# Shaping a minibinder against a pentapeptide repeat protein

The surface this binder covered was made almost entirely of loops, with two phenylalanines set among threonines, charged side chains and stretches of accessible backbone. It belonged to a pentapeptide repeat-containing protein from an Actinomycetota bacterium.

Target sequence: MRLLKRTALAGLVFCALAGCGGASTSSTQDTIAPDAQCEAVADASCQGADLEGANFSGKDLSGIDFRRAHLVGANFSKANLTQANFYGADVSGANFADAILVRATFDGAKLTGADVQNTRITGASFKKADLVGAQFGGAFATDANFSGATGNDELTGAFLCKTTKPNGEVAGGSC

Starting minibinder: MEKSLKERLREYLYRFLEEEGKEGFLGRDPSMNRFLYELHKELRKEMARQYPSLSEVELNEAAEEALWEVRQELRAAQ

In silico complex, binder last:
């Protein structure tokens, strides 16, 4: 009978750090960050994953769960991130240029210095996000919600239509 | 066969861009936001005329999608 279902999965990961000490009694997985087991594909669960600098350019990651993931400097250019969940994630310095972020959630996320230019962020939520240095030039922000976000009050260069600004006011009255 | 909303919007947009030029539409220049607002407004009017049961939210998002898709196509052709 096969029996290695969970053990085999746990045994696959990088046990690169023998210096983890004998405390890793199972000779396999103690050094494994959650991200080492995350295969980033649509609808995947990569919650809490350590994916700093990862290259996801052009990928279909719709519906992916990146809650509290470490994505500093990750490349999401031209990715499909429709309904992706970045709640509480660190995407500082990440490149989202030309990505589809329709109805994605960035609530409480850190987007410090992120490139969000030329994106579709239709219906996306950035509630209480840290937007210091984030760039939204050319983004289409119809129905997006920035309530309580900090560090980017004007959303300079974004197309705003029924957009909730950081101060709670709704922009785009003629749209 | 009657064309879909998306196909009609794309035809309208390409015709408009032939007359007005593509550089402002393709640019990443923030000063072109007024141009985008006028285009979005015209697309919404066309959609409302042809699909009178669409909600304001649906009209706004459909117009935005058309604008974005055409911009991506033109950027890729360069």

Every structure and binding outcome here was computed, and none was measured in an experiment.

The 78-residue binder laid its third helix over the target's Phe159 and its fourth across Phe140, Arg120 and their neighbors. Mutations always refer to the binder, and residues numbered above 78 belong to the target. At each step, a script mutated the best design so far, called the baseline.

## Step 1: Glu64Phe

Glu64, on helix 4, hydrogen-bonded to the target's Thr122 and Thr142 and rested against Phe140. Once Glu64Phe was introduced, the design became a far weaker binder in the prediction. It could not be placed on the target with confidence, and was dropped. A bulky ring unable to make those hydrogen bonds probably suited this polar spot poorly.

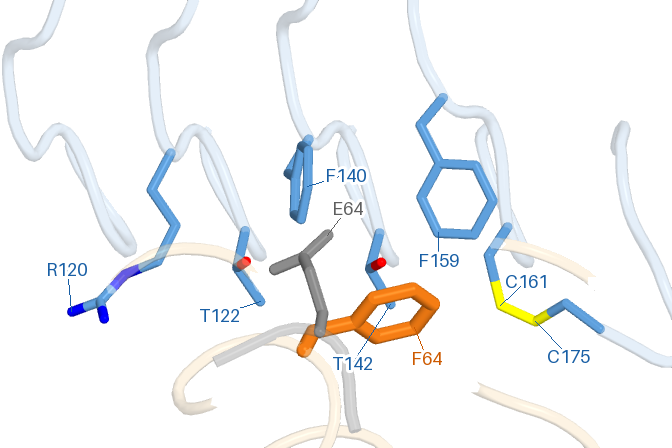
Glu64Phe, with the old side chain in gray, the new one in orange, and target residues including Thr122, Phe140 and Thr142 in blue. Dashes in these pictures mark polar contacts in a single prediction; the discussion ignores those that don't recur across predictions.

## Step 2: Glu64Ile and Leu67Ile

This pair replaced the same glutamate along with Leu67, which lay against the target's Phe140. Engineered into the baseline, the mutations loosened predicted binding and were discarded.

Ile67 kept the Phe140 contact, but Ile64 touched Thr142 without hydrogen bonding. Elsewhere, Tyr37 lost its hold on the target's Phe159 and Leu160, although Arg28 reached Gln117, Gly137 and Gly138. The missing hydrogen bonds were a plausible cost, but either mutation could have contributed.

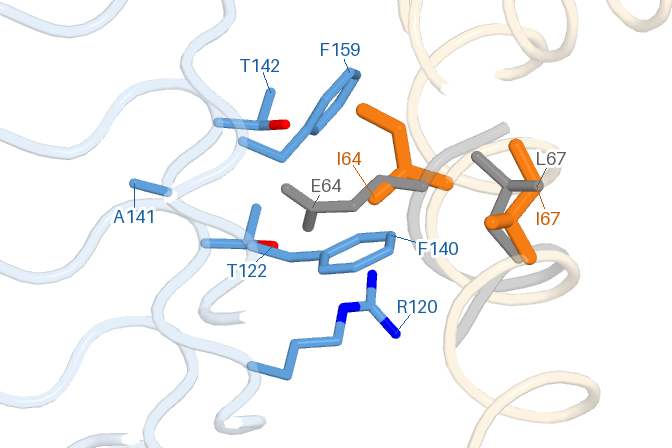
Glu64Ile and Leu67Ile beside the target's Thr122, Phe140 and Thr142.

## Step 3: Arg44Ile and Arg75Lys

Arg44, on helix 3, hydrogen-bonded to the backbone of the target's Cys175, while Arg75, on helix 4, formed a salt bridge with Asp98. When both were replaced, computed binding went down, so the baseline stayed.

No reliable pose emerged. Isoleucine's side chain cannot hydrogen-bond, and lysine has less reach than arginine, so either end of the interface may have suffered.

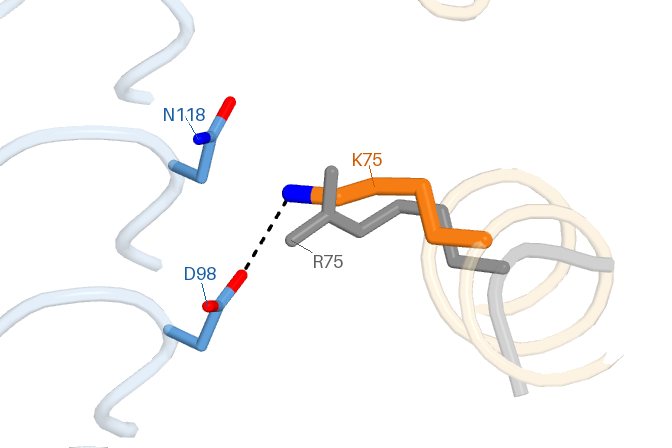
Arg75Lys with the target's Asp98 and Asn118.

## Step 4: Tyr37Val and Trp68Phe

Tyr37, on helix 3, touched the target's Phe159 and Leu160 and hydrogen-bonded to the Leu160 backbone. Trp68, on helix 4, covered Ile100, Thr119, Arg120 and Phe140 and bonded to the Asn118 backbone. Once both mutations were in, the design was predicted to be a weaker binder and was set aside.

Phe68 kept tryptophan's packing partners and Val37 still met Phe159, but both backbone bonds vanished, as did Leu36's contact with Phe159. Gln72 gained a hold on Asp98. The original rings probably helped by combining broad surfaces with hydrogen bond donors.

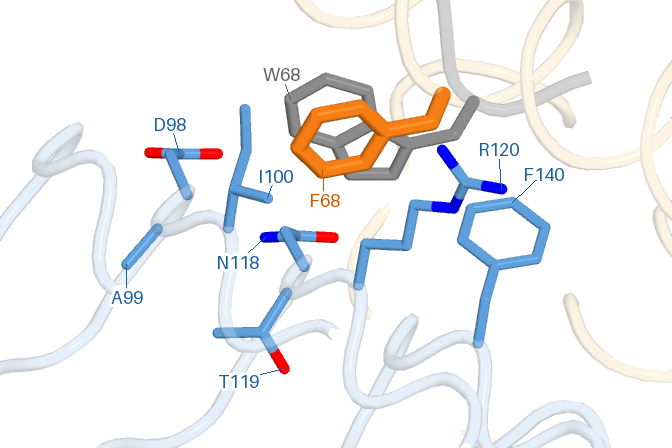
Trp68Phe among the target's Ile100, Asn118, Arg120 and Phe140.

## Step 5: Glu64Val and Leu67Met

Glu64 still linked the target's two threonines, with Leu67 nearby on Phe140. Built into the baseline, Glu64Val and Leu67Met loosened modelled binding and were not kept.

Met67 stayed on Phe140, while Val64 merely leaned on Thr142. Salt bridges to the target's Lys162 and Arg103 disappeared, though one formed with Arg120. Putting a hydrocarbon beside the threonines may again have been costly.

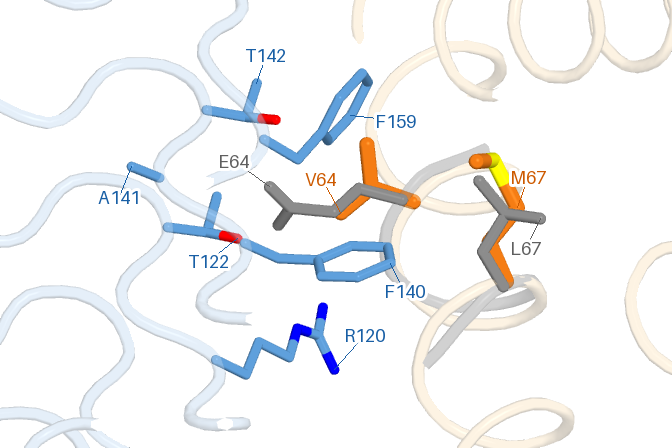
Glu64Val and Leu67Met near the target's Thr122, Phe140 and Thr142.

## Step 6: Asn33Leu

Asn33, on helix 3, only grazed the target's Gly157 and Ala158. With Asn33Leu in place, predicted binding went up, and the variant became the baseline.

Leucine settled against both residues and Phe159. Leu36 also reached the target's Phe140, Glu61 met Asp143, and Glu65 formed a salt bridge with Arg120. A hydrophobic side chain likely covered this nonpolar patch better than an amide could.

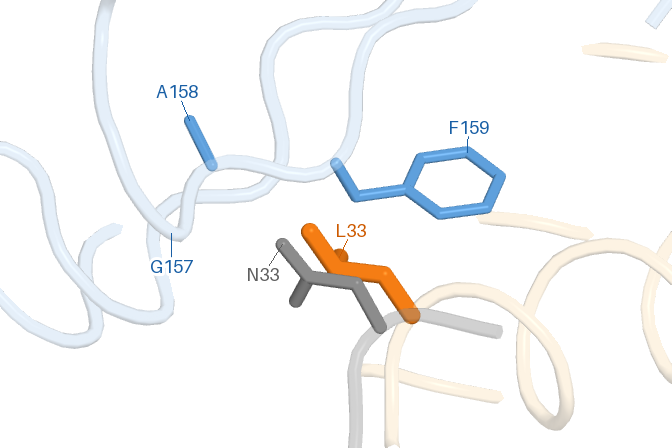
Asn33Leu with the target's Gly157, Ala158 and Phe159.

## Step 7: Glu56Ile and Glu64Asp

On helix 4, Glu56 paired with the target's Lys162, and Glu64 now bonded to the Ala141 backbone as well as the threonines. Once both were mutated, the design became a much weaker predicted binder and was rejected.

Ile56 found no lasting partner. Asp64 kept hydrogen bonds to the threonines and gained a salt bridge with Arg120, but lost the backbone bonds, while Asn60 and Glu61 lost packing contacts. This stretch of helix seemed to have lost its grip, through either mutation or both.

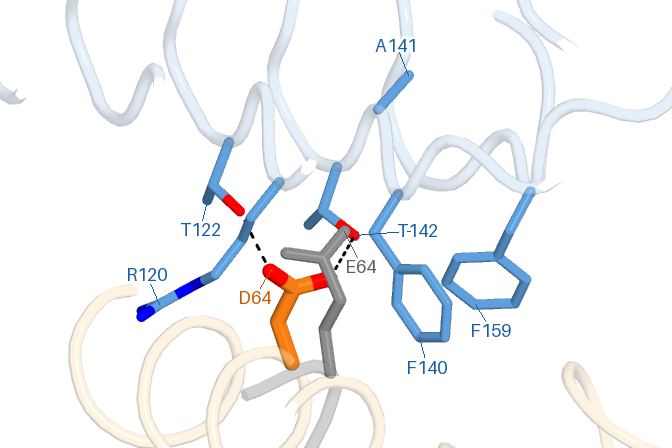
Glu64Asp beside the target's Arg120, Thr122, Ala141 and Thr142.

## Step 8: Arg28Asn and Glu64Ser

Arg28 sat in a binder loop without a consistent target contact, whereas Glu64 held its network around Thr142. Engineered into the baseline, Arg28Asn and Glu64Ser tightened computed binding, and both were carried forward.

Ser64 hydrogen-bonded to Thr142, and Asn28 brushed the target near Asn118 and Gly138. Trp68 gained a bond to the Thr119 backbone, Glu69 paired with Arg120, and Arg71 switched from Gly138 to Asn118. A small polar residue may have let helix 4 seat better, although serine's effect could not be separated from that of Asn28.

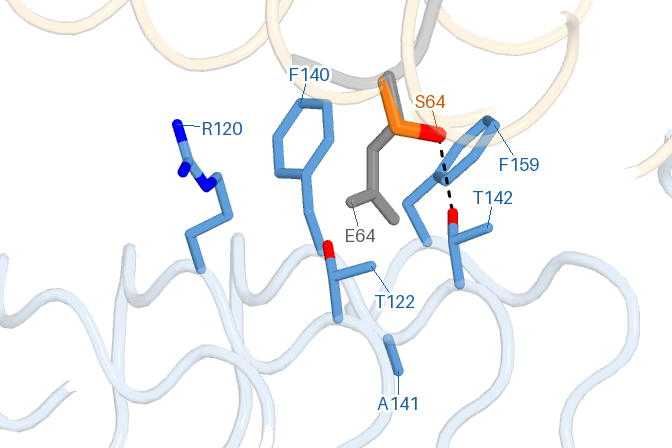
Glu64Ser with the target's Thr122, Phe140 and Thr142.

## Step 9: Glu38Lys and Asn60Ile

Glu38, on helix 3, had no regular partner on the target, and Asn60, on helix 4, rested on Cys161. When both were changed, predicted binding stayed about where it was, and the baseline stood.

Lys38 remained unengaged and Ile60 leaned on Lys162. Ser64 added packing against Thr142, but the salt bridges from Glu56 and Glu69 were lost, so gains and losses may have cancelled.

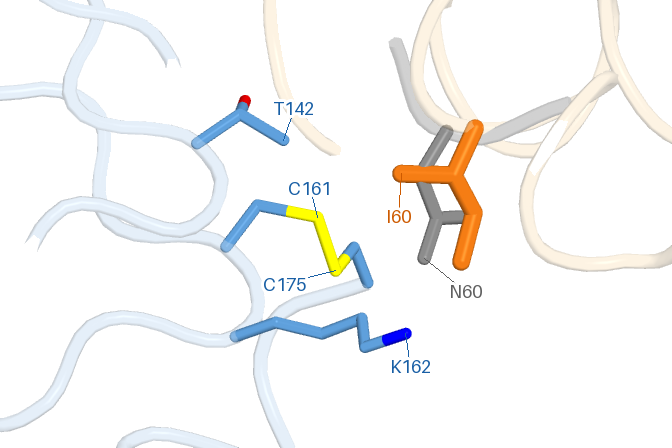
Asn60Ile near the target's Cys161 and Lys162.

## Step 10: Glu69Lys and Arg75Val

Both original residues made salt bridges from helix 4: Glu69 with the target's Arg120, and Arg75, which also touched Asn118, with Asp98. Once the mutations were introduced, the design became a weaker binder in the model and was dropped.

Lys69 scarcely reached Arg120, Val75 held nothing consistently, and Trp68 lost its bond to Thr119. Reversing one complementary charge and removing another was the likely cause.

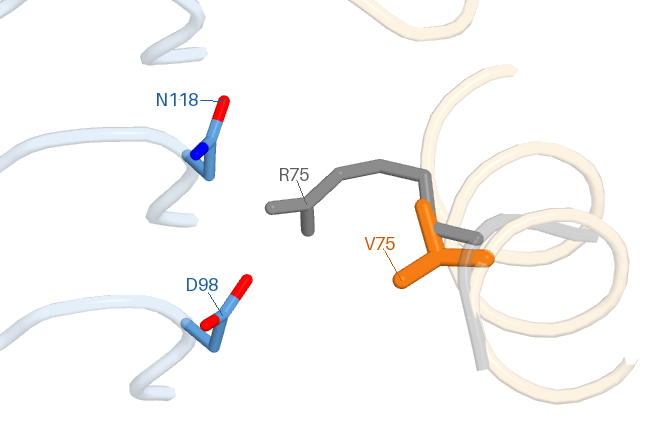
Arg75Val with the target's Asp98 and Asn118.

## Step 11: Leu36Pro and Tyr37Glu

On helix 3, Leu36 spanned the target's Phe140 and Phe159, while Tyr37 touched Phe159 and bonded to the Leu160 backbone. Placed in the baseline, the pair sharply loosened predicted binding and went no further.

The binder's position became uncertain. Proline tends to break helices and glutamate is a poor cover for an aromatic ring, so both were plausible culprits.

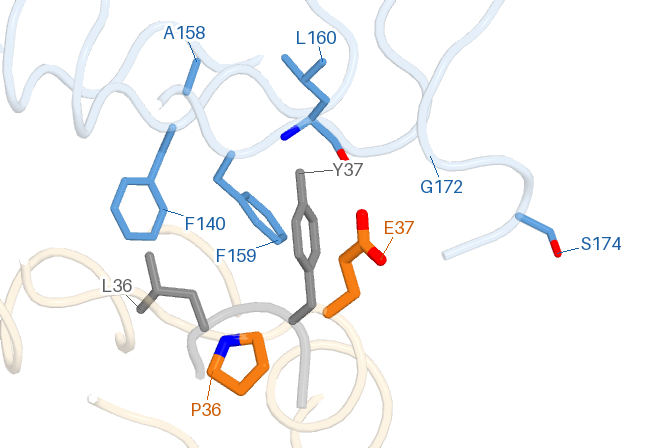
Leu36Pro and Tyr37Glu near the target's Phe140, Phe159 and Leu160.

## Step 12: Leu33Ser and Trp68Thr

Leu33 covered the target's Gly157 and Phe159, and Trp68 lay across Ile100, Arg120 and Phe140, bonding to the backbone of Asn118 and Thr119. With both replaced, expected binding fell steeply, and the baseline was retained.

There was no trustworthy pose to inspect. Two small polar side chains presumably left much of the hydrophobic surface uncovered.

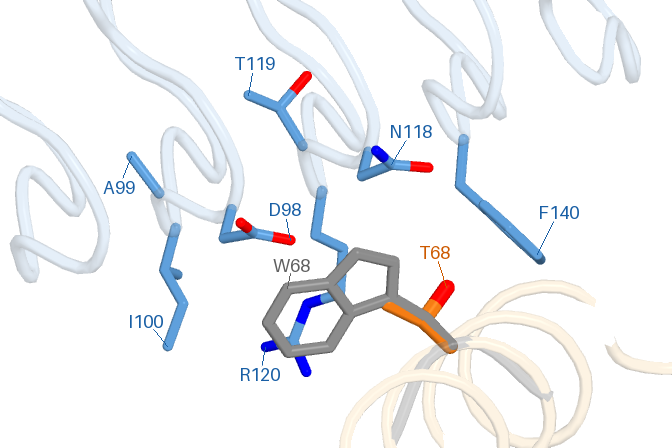
Trp68Thr, laid onto the earlier design's pose, with the target's Ile100, Arg120 and Phe140.

## Step 13: Leu13Ile and Phe16Tyr

Leu13 and Phe16 belonged to helix 1, and neither made sustained contact with the target. Once Leu13Ile and Phe16Tyr were introduced, the design became a tighter predicted binder and took over as the baseline.

The new residues did not engage the target either, so the contacts did not explain the gain. An effect on the binder's own fold was one possibility.

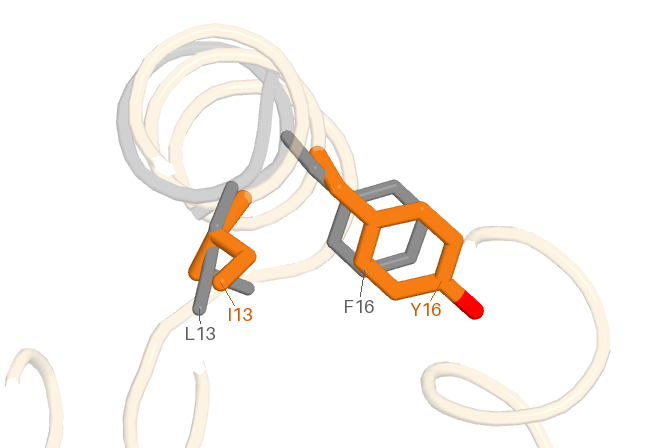
Leu13Ile and Phe16Tyr, with no target residue close enough to draw.

## Step 14: Lys41Arg

Lys41, on helix 3, made glancing contact with the target's Cys175. Engineered into the baseline, Lys41Arg roughly preserved computed binding and was not adopted. Arginine found no stable partner, suggesting that this peripheral position contributed little.

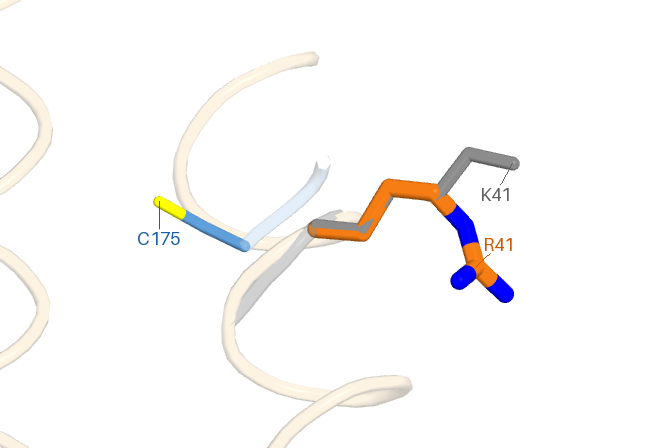
Lys41Arg near the target's Cys175.

## Step 15: Leu36Ile

Leu36 lay against the target's Phe140 and Phe159. When it became isoleucine, predicted binding essentially stayed put, and leucine was kept. Ile36 touched the same two rings, so the site apparently accepted either branching pattern in a hydrophobic side chain of this size.

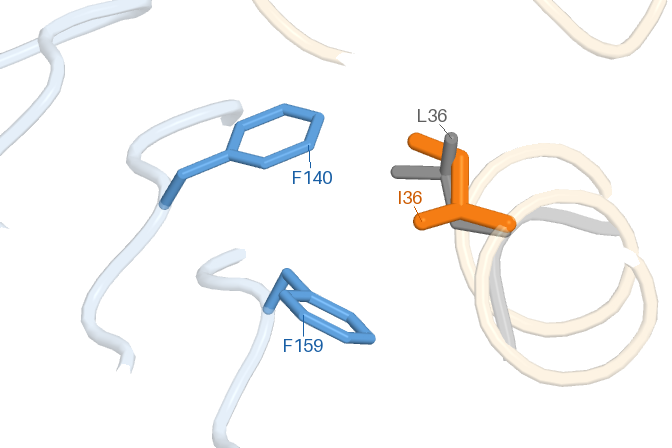
Leu36Ile with the target's Phe140 and Phe159.

## Step 16: Glu2Ser and Glu61Asp

Glu2, near the binder's N-terminus, had no persistent target contact. Glu61, on helix 4, formed a salt bridge with Arg103 and touched Thr122 and the like-charged Asp143. Once both were mutated, the design was modelled as a weaker binder and was discarded.

Ser2 stayed out of the interface, while Asp61 lost the bridge and the packing but remained near Asp143. The shorter acid probably kept the repulsion without the attraction, though Glu2Ser could not be ruled out.

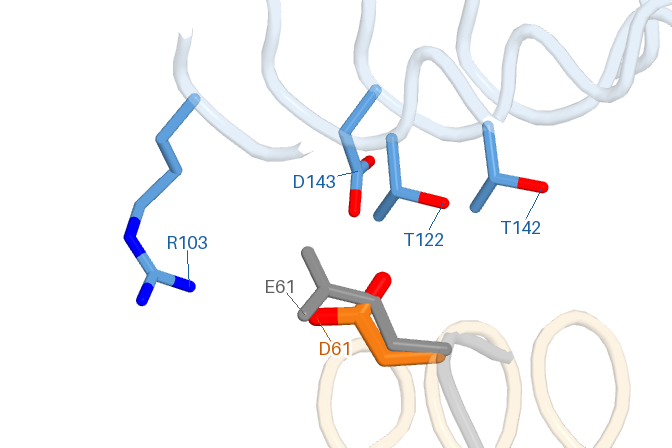
Glu61Asp among the target's Arg103, Thr122 and Asp143.

## Step 17: Ser31Glu and His40Phe

On helix 3, Ser31 had no settled target partner and His40 rested on Phe159. Added to the baseline, Ser31Glu and His40Phe loosened predicted binding and were left behind.

Glu31 stayed unengaged, while Phe40 touched Phe159, Cys161 and Cys175. The contacts offered no clear reason for the decline, which came despite broader packing.

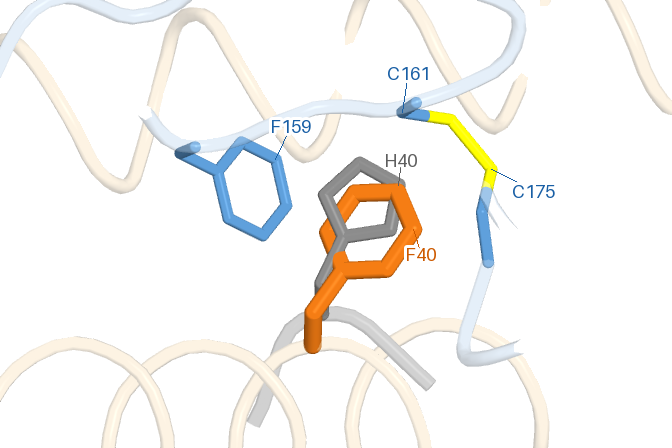
His40Phe beside the target's Phe159, Cys161 and Cys175.

## Step 18: Glu65Asp

Glu65, on helix 4, lay along the target's Arg120 and formed a salt bridge with it. With Glu65Asp made, computed binding held about level, and the baseline was unchanged.

Asp65 kept both interactions and added a hydrogen bond to Thr122. Unlike at position 61, the shorter acid still reached its partner, which probably explained the tolerance.

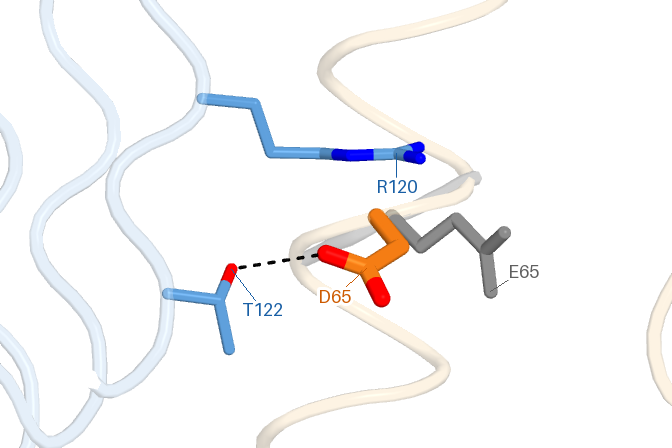
Glu65Asp with the target's Arg120 and Thr122.

## What this target wants from a binder

The best design came from step 13 and carried Leu13Ile, Phe16Tyr, Arg28Asn, Asn33Leu and Glu64Ser. It was predicted to bind far better than the start, with a confidently modelled interface.

Final sequence: MEKSLKERLREYIYRYLEEEGKEGFLGNDPSMLRFLYELHKELRKEMARQYPSLSEVELNEAASEALWEVRQELRAAQ

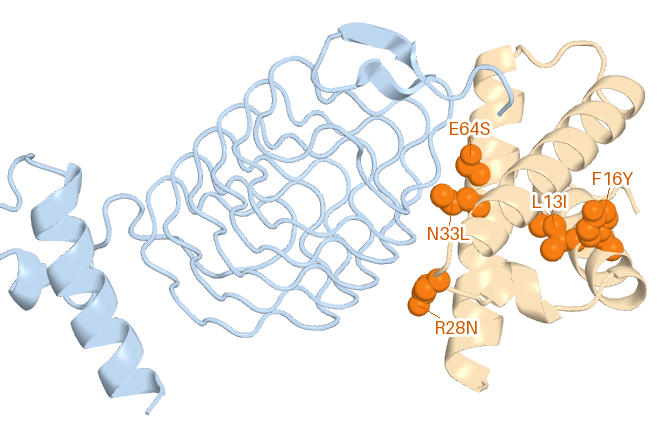
The final complex, with the target in pale blue, the binder in pale orange, and side chains that differ from the start as orange spheres.

The predictions favored hydrophobic cover over the target's Phe140 and Phe159, supplied by the binder's Leu33, Leu36, Tyr37, Leu67 and Trp68. Leucine at 33 was the only gain traced to a single mutation, and isoleucine served about as well as leucine at 36. Tyr37 and Trp68 also hydrogen-bonded to the target's backbone, which argued for large aromatic side chains with a donor.

Around that center, the favored designs matched charges: Glu56 with the target's Lys162, Glu61 with Arg103, Glu65 and Glu69 with Arg120, and Arg75 with Asp98. Position 61 seemed to need glutamate's reach, while 65 accepted either acid. At 64, the best design used a small serine bonded to Thr142, and at the edge Arg44 held the target's C-terminal backbone.

Most of the warnings came from paired mutations and are therefore tentative. The predictions advised against hydrophobic residues at 64, small polar replacements at 33 and 68, proline and an acid at 36 and 37, and removing or reversing the charges that face the target's Asp98 and Arg120.